The target is phosphoribosylglycinamide formyltransferase from the Patescibacteria group.

Target sequence: MNTKTPKNIAVFVSGTGSNFEAMLDKHIPVKLVVADRPCKALDRAKEVGIPTELIERKNFGVTFDRGLYTQKILEVLRTNDIHLVAMAGFMTILGESLFTEYDGFILNTHPSLLPLFKGDRAVRDALGAGAKETGCTIHIATARLDDGPILAQRSVPILPNDTTETLHERIKIEERALYPEVLKNILSGNLVLPHRVV

Starting nanobody: QVQLQESGGGLVQAGGSLRLSCAASGSTSGINFMGWYRQAPGKEREQVAGIRKGGTTDYADSVKGRFTISRDNDTVYLQMNSLKPEDTAVYYCAAMALSSTLPNYVKWYWGQGTQVTVSS

In silico complex, binder last:
């Protein structure tokens, strides 16, 4: 066998961590939780005994050294022998070196039926377009936001009285089911990632 | 299991119009998205327009108001008006289908491409 299924997962969080919680509920073997700020998801990881790394971002403006920050992330990933990264509400945009070193092994979720409605207004844009449905997409993250290979999708209806908030919550319900399922299929070898095997 | 055949490309003067067609054949029942992509020499392939099975559309900012995507069953069309030299590219049809192998697994199919050349 000349291929190896990735085993060691790091989850990247910045906030409440509803997808991280769903991964725990579905028994995904998370090896490391990385956060860019103190957050509830980080506290939850400590509570359940999962190793954590807080790589705190002190700077949010134009003086932020994304390259240096990304190198700190890479050092942590290497030290912990991480094979797969799951972005789960991580809000810092990371530099190209991460996407080069982990090419094909960084996952993200987006609250639209990609390739429609890329960008940070995806839920509002789908609602404003008068669509009858939207959804969530699990995809490989690359340096180009929302543009990597799509792995899985799940649709939700858009209801007549939806607001951005009610629609987003409906999307998150399906996202919390889909993301752990994709991880299970990757870990079992049922879903082979499209890039270089580890 | 899905084949895509593009047609309608060609040479046109700036300000002119073209209509591209893409017919999908084969195991098409799982297709839930079709779209047009383009690649100019030396550039990466970029999304131009897409349409979901339920009729929802989206466009690249560079073509909004000039291009219209539409679908009739398994054939998708791209009406291109007010064409500019910058629209010169090979245009590819793409379709996205869910695979029965895994829940929500997505498979992409691509056409061979059709050349659009807009002269000034």

Every structure and effect described here is computed by a structure prediction model, not measured.

The binder's CDR3 has L102, with no steady target contact, and Y105, resting against target L191. Which is predicted to bind more tightly, the L102I+Y105F variant or the starting design? The variant, which becomes the parent for further mutations. I102 reaches target N190, F105 nestles among target A152, V182, N185 and L191, and binder V106 gains a backbone hydrogen bond with target L151. Phenylalanine may suit this largely nonpolar patch better, though either mutation could be responsible.

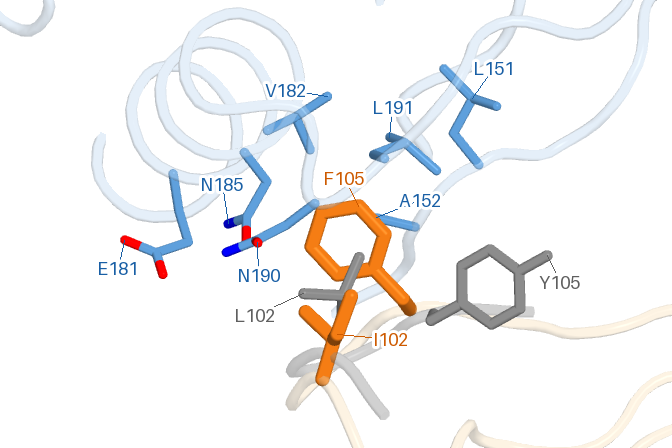
L102I+Y105F near target A152, V182, N185, N190 and L191, with old side chains gray, new ones orange and target residues blue. Each close-up shows one of several predicted models, with close polar atoms joined by dashes; a bond that most other predictions lack is treated as absent in the text.

Binder N104 lies against target R154 and L178 and forms a backbone hydrogen bond with target Q153. What does N104G do to predicted binding? It weakens it. The backbone bond survives, but the packing goes, as does binder I102's contact with target N190. Glycine probably costs both contact surface and loop stiffness.

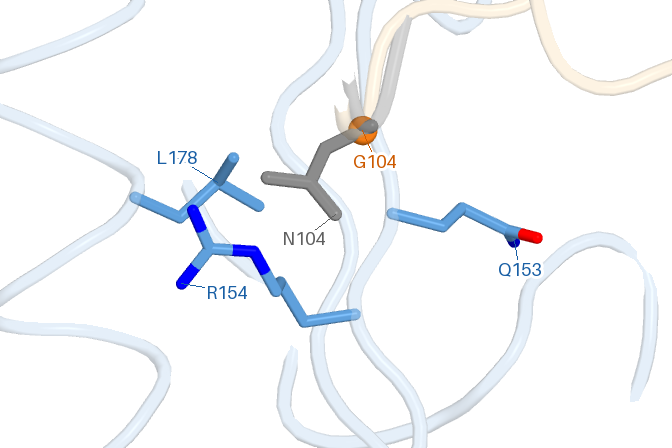
N104G beside target Q153, R154 and L178.

In CDR2, binder R52 touches target L113 and L116, forms a salt bridge with E133 and hydrogen-bonds to Q153. Binder D58 meets target L116 and bonds to the F117 backbone. How does predicted affinity change with R52T+D58E? It falls. Both new residues keep only target L116. Threonine seems too short to replace arginine, and glutamate may overshoot the backbone bond, but their effects can't be separated here.

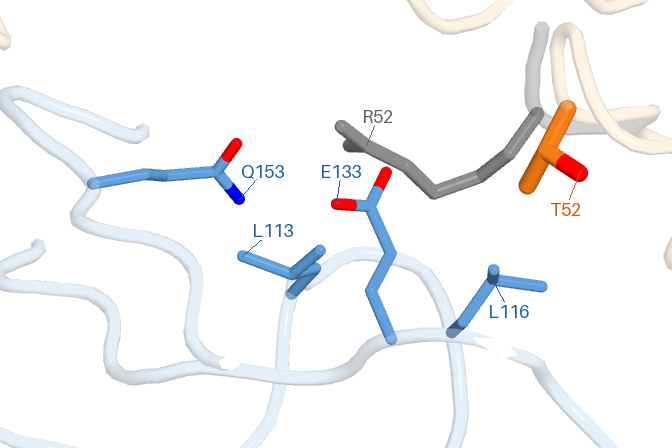
R52T with target L113, L116, E133 and Q153.

Binder G50 just grazes target L116, while binder V106 sits against target I150 and L151, pairing backbones with the latter. Is G50N+V106I or the parent expected to bind more tightly? The parent, by far. The model cannot place this variant with confidence, so there are no contacts to interpret. Crowding at either enlarged position is one possibility.

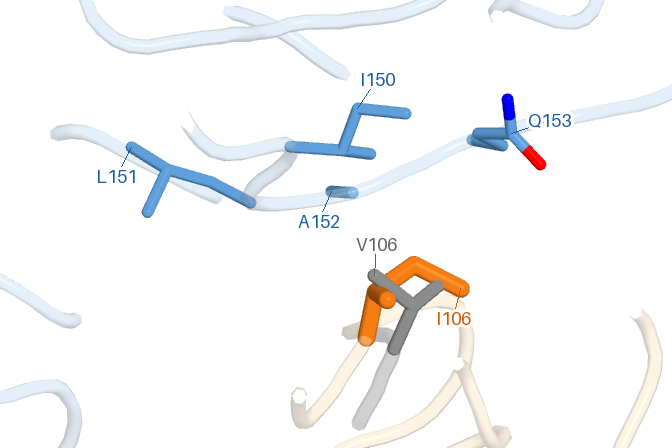
V106I alongside target I150, L151, A152 and Q153.

Binder T56 contacts target L116, F117 and A131, and binder M96, in CDR3, contacts target I150. What does T56V+M96F do to modelled binding? Binding weakens. F96 still meets target I150, but V56 keeps only target L116, and binder R52 loses its salt bridge. Removing threonine's hydroxyl or adding a bulky ring may shift how the binder sits.

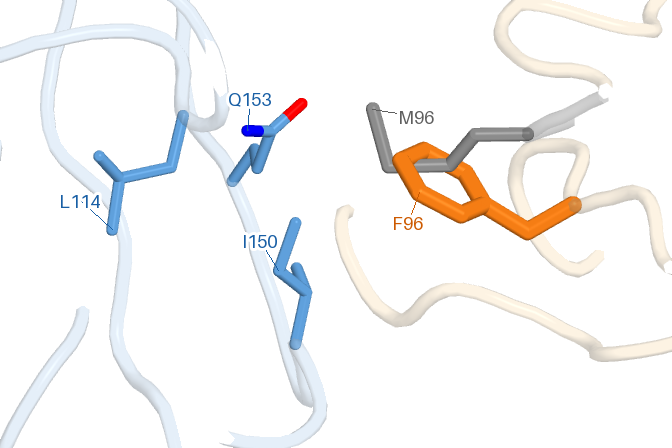
M96F near target L114, I150 and Q153.

R52Y puts a neutral aromatic ring where the binder's arginine pairs with target E133. What happens to predicted affinity? It drops. Tyrosine preserves the contacts with target L113 and L116 and a hydrogen bond to Q153, but cannot form the salt bridge. That points to the positive charge as the missing ingredient.

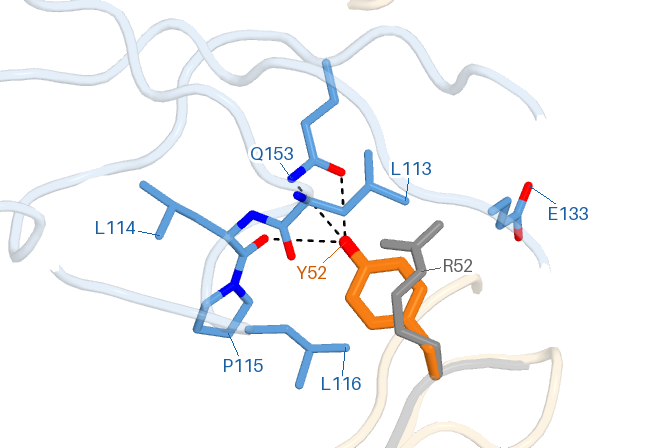
R52Y among target L113, L116, E133 and Q153.

T56N changes the binder threonine that lies against target L116, F117 and A131. Which has the tighter predicted binding, variant or parent? The parent does. N56 touches only target A131, the salt bridges from binder E44 to target R144 and binder R52 to target E133 disappear, and binder D58 loses its hydrogen bond. Threonine's compact shape and mixed polarity may help seat CDR2.

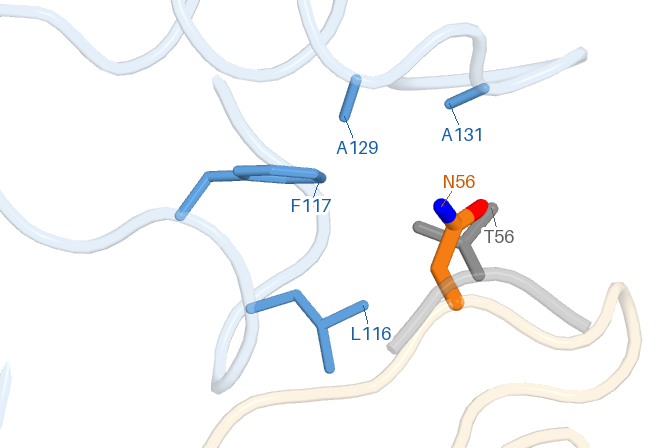
T56N beside target L116, F117 and A131.

G50V+F105W enlarges both the binder glycine beside target L116 and the ring lodged among target A152, V182, N185 and L191. What is the expected effect on binding? It weakens. V50 meets target P115, while W105 touches only target L151 and L191, and binder R52 loses its bond to target Q153. Tryptophan may be too large for the patch, and valine may displace its neighbors.

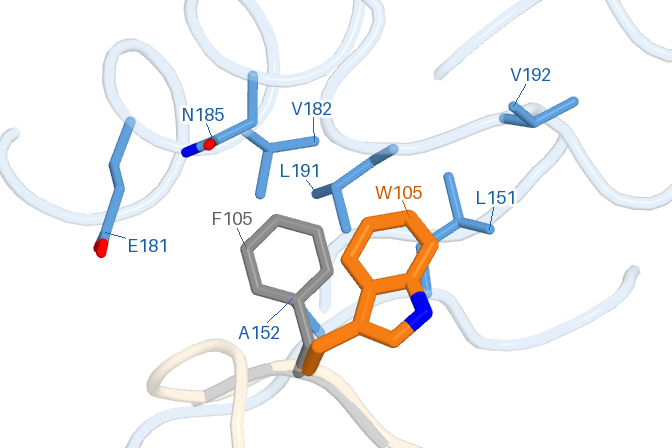
F105W with target L151, A152, V182, N185 and L191.

Binder P103 has no steady target contact, whereas F105 occupies the patch around target V182. How does predicted affinity respond to P103A+F105Y? It falls sharply. A103 stays clear of the target, and Y105 keeps the ring's contacts while adding a hydrogen bond to target N185, so the contacts don't explain the loss. Proline may brace the loop, or burying a hydroxyl may be costly.

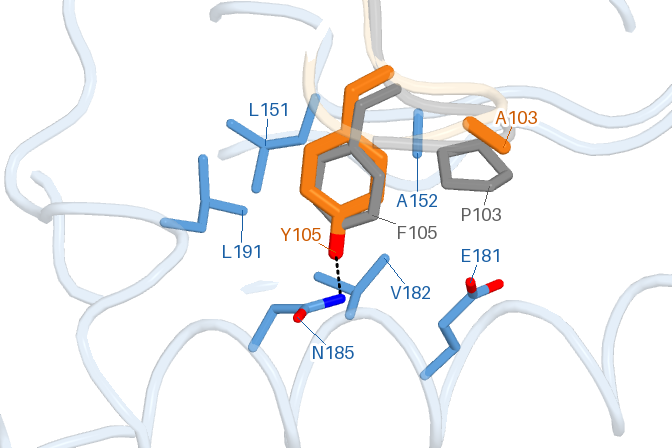
P103A+F105Y with target A152, V182, N185 and L191.

G50A adds just a methyl group where the binder's CDR2 brushes target L116. Does the model favor variant or parent? The parent, by a wide margin. A50 hardly reaches target P115, yet binder E44 and R52 lose their salt bridges and binder F33 leaves target L116. This suggests that the binder's fit depends on glycine's small size or backbone freedom.

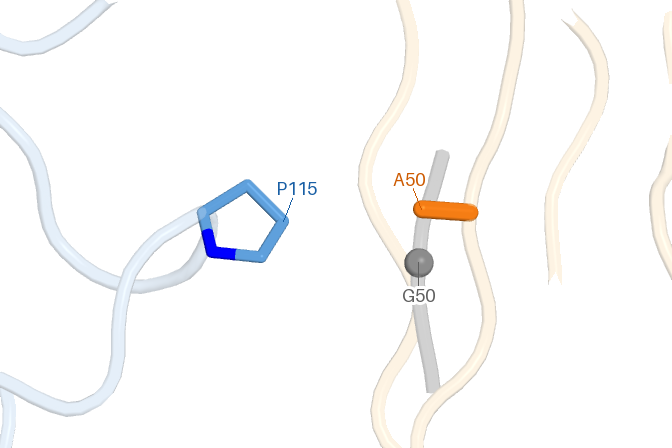
G50A next to target P115.

G50M+I102Q replaces that same glycine along with the binder isoleucine resting on target N190. What does it do to computed binding? It weakens it greatly. M50 presses against target P115 and Q102 hydrogen-bonds to target N185. Despite some new contacts elsewhere, binder R52 loses target L113 and Q153. A side chain at position 50 again seems disruptive, although I102Q may contribute.

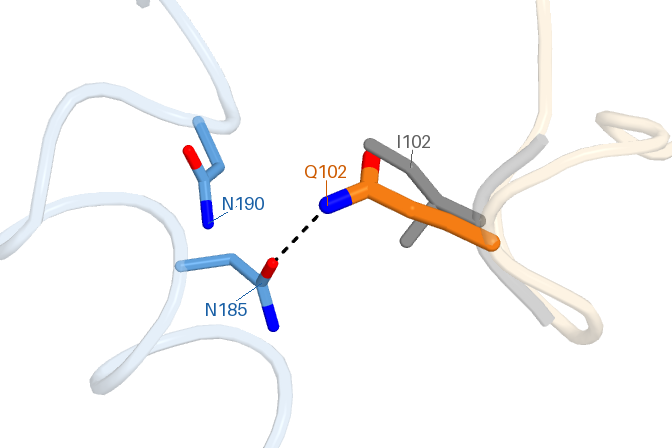
I102Q near target N185 and N190.

Binder I102 and F105 together cover target N190 and the patch around V182. Where does I102Y+F105L take predicted affinity? Down. Y102 still touches target N190, but L105 retains only target L191. Leucine probably cannot span the patch as a flat ring does, though a cost from Y102 can't be excluded.

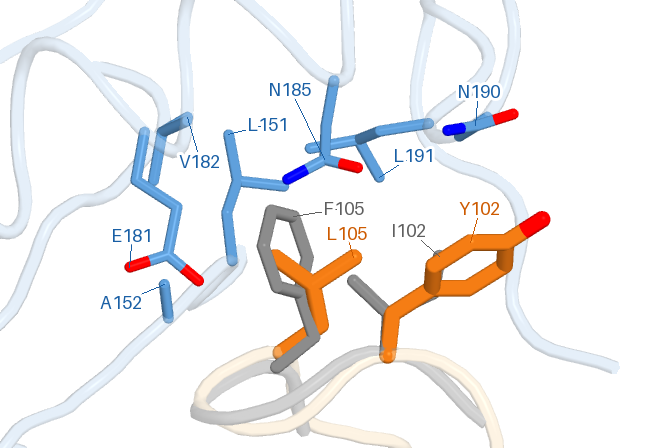
I102Y+F105L beside target A152, V182, N185, N190 and L191.

Binder D58 leans on target L116 and hydrogen-bonds to the target's F117 backbone. Which is predicted to bind more tightly, D58N or the parent? D58N, which becomes the new parent. N58 keeps target L116 and bonds to the backbone of target P115 instead. Unlike charged aspartate, asparagine can donate a hydrogen bond to a backbone carbonyl, and it is probably easier to bury against this nonpolar loop.

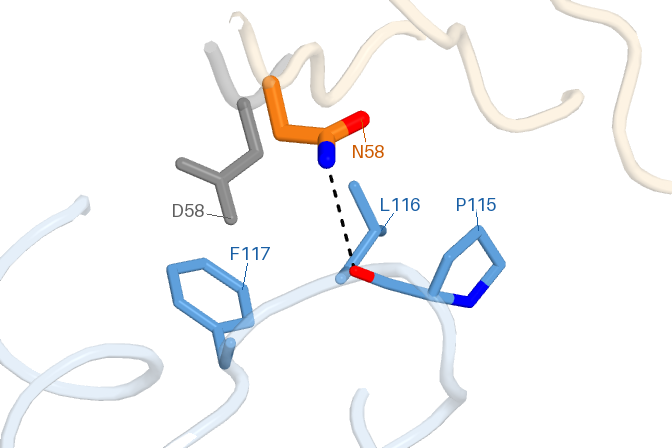
D58N with target P115, L116 and F117.

In this parent, binder R52 still engages target L113, L116, E133 and Q153. What does R52V do to predicted binding? It weakens it severely. V52 reaches only target L116, as threonine did. A short side chain apparently sacrifices both packing and polar partners.

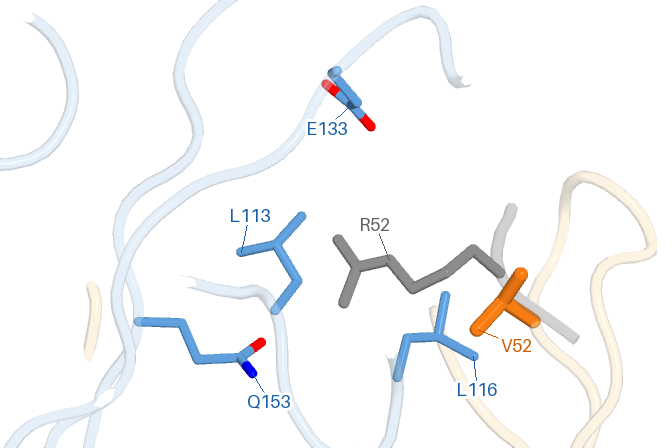
R52V near target L113, L116, E133 and Q153.

R52Y again replaces the binder arginine paired with target E133, now with binder N58 present. How does predicted affinity change? It falls steeply. Tyrosine keeps target L113, L116 and Q153 and even adds a hydrogen bond to the target's L114 backbone. That bond seems a poor substitute for the salt bridge.

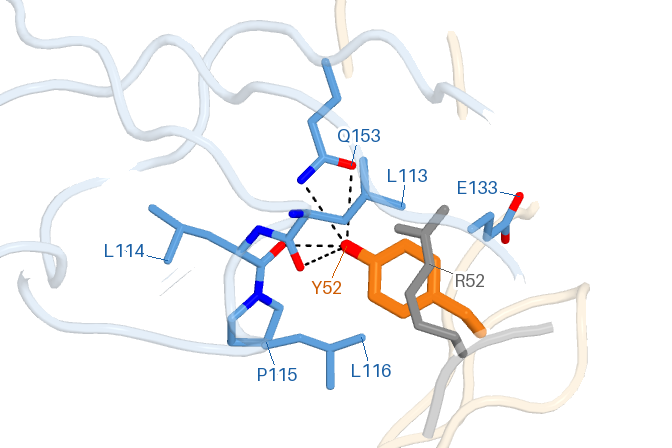
R52Y with target L113, L114, L116, E133 and Q153.

In the binder's CDR2, G54 makes no steady contact and T57 only skims target L116. Is G54K+T57D or the parent expected to bind more tightly? The variant, so both mutations are kept. K54 lies against target E133, while D57 still only skims target L116. Lysine's charge may complement the glutamate, but no salt bridge is modelled between them and neither mutation is tested alone.

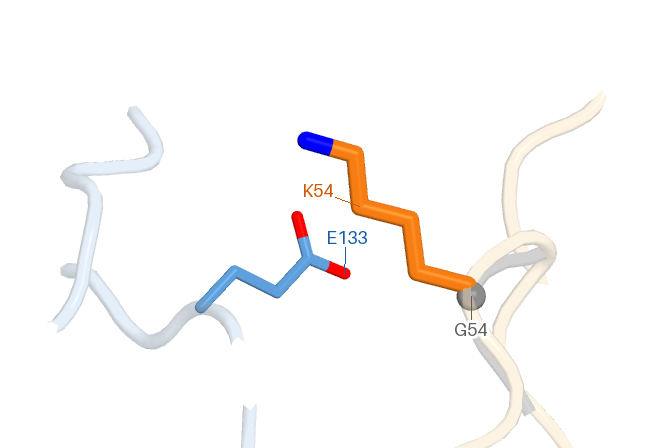
G54K beside target E133.

The best design overall carries G54K+T57D+D58N+L102I+Y105F. It has a confidently modelled interface and is predicted to bind far better than the starting nanobody.

Final sequence: QVQLQESGGGLVQAGGSLRLSCAASGSTSGINFMGWYRQAPGKEREQVAGIRKKGTDNYADSVKGRFTISRDNDTVYLQMNSLKPEDTAVYYCAAMALSSTIPNFVKWYWGQGTQVTVSS

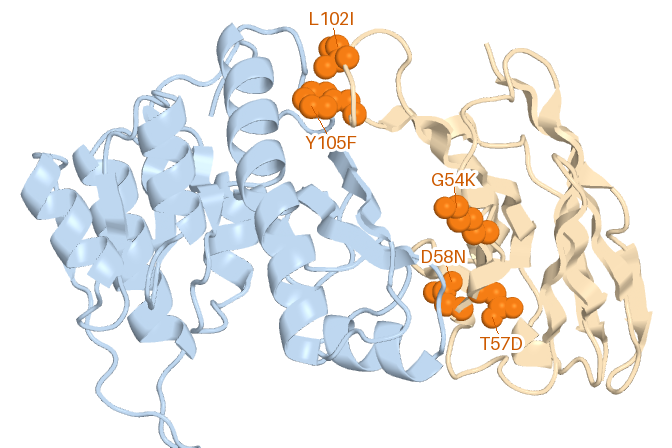
The final complex, with the target pale blue, the binder pale orange and side chains that differ from the start as orange spheres.

Against this target, the predictions favor a binder that holds on with both CDR2 and CDR3. Around the target's L113 to F117 loop and E133, they favor arginine at binder position 52 for reach and charge, threonine at 56, a neutral amide at 58, and K54 together with D57. Binder F33 adds packing against that loop, and framework E44 pairs with target R144.

In CDR3, binder N104 and V106 pair backbones with the target strand at Q153 and L151. Phenylalanine at 105, alongside I102, gives the best modelled fit to the nonpolar patch around target V182.

The predictions argue against adding any side chain at binder position 50, removing the charge at 52 or trimming 104 to glycine. Variants that replace F105 also fare worse, including one that loses P103, although each carries two mutations. An extra hydrogen bond is no guarantee of a predicted gain.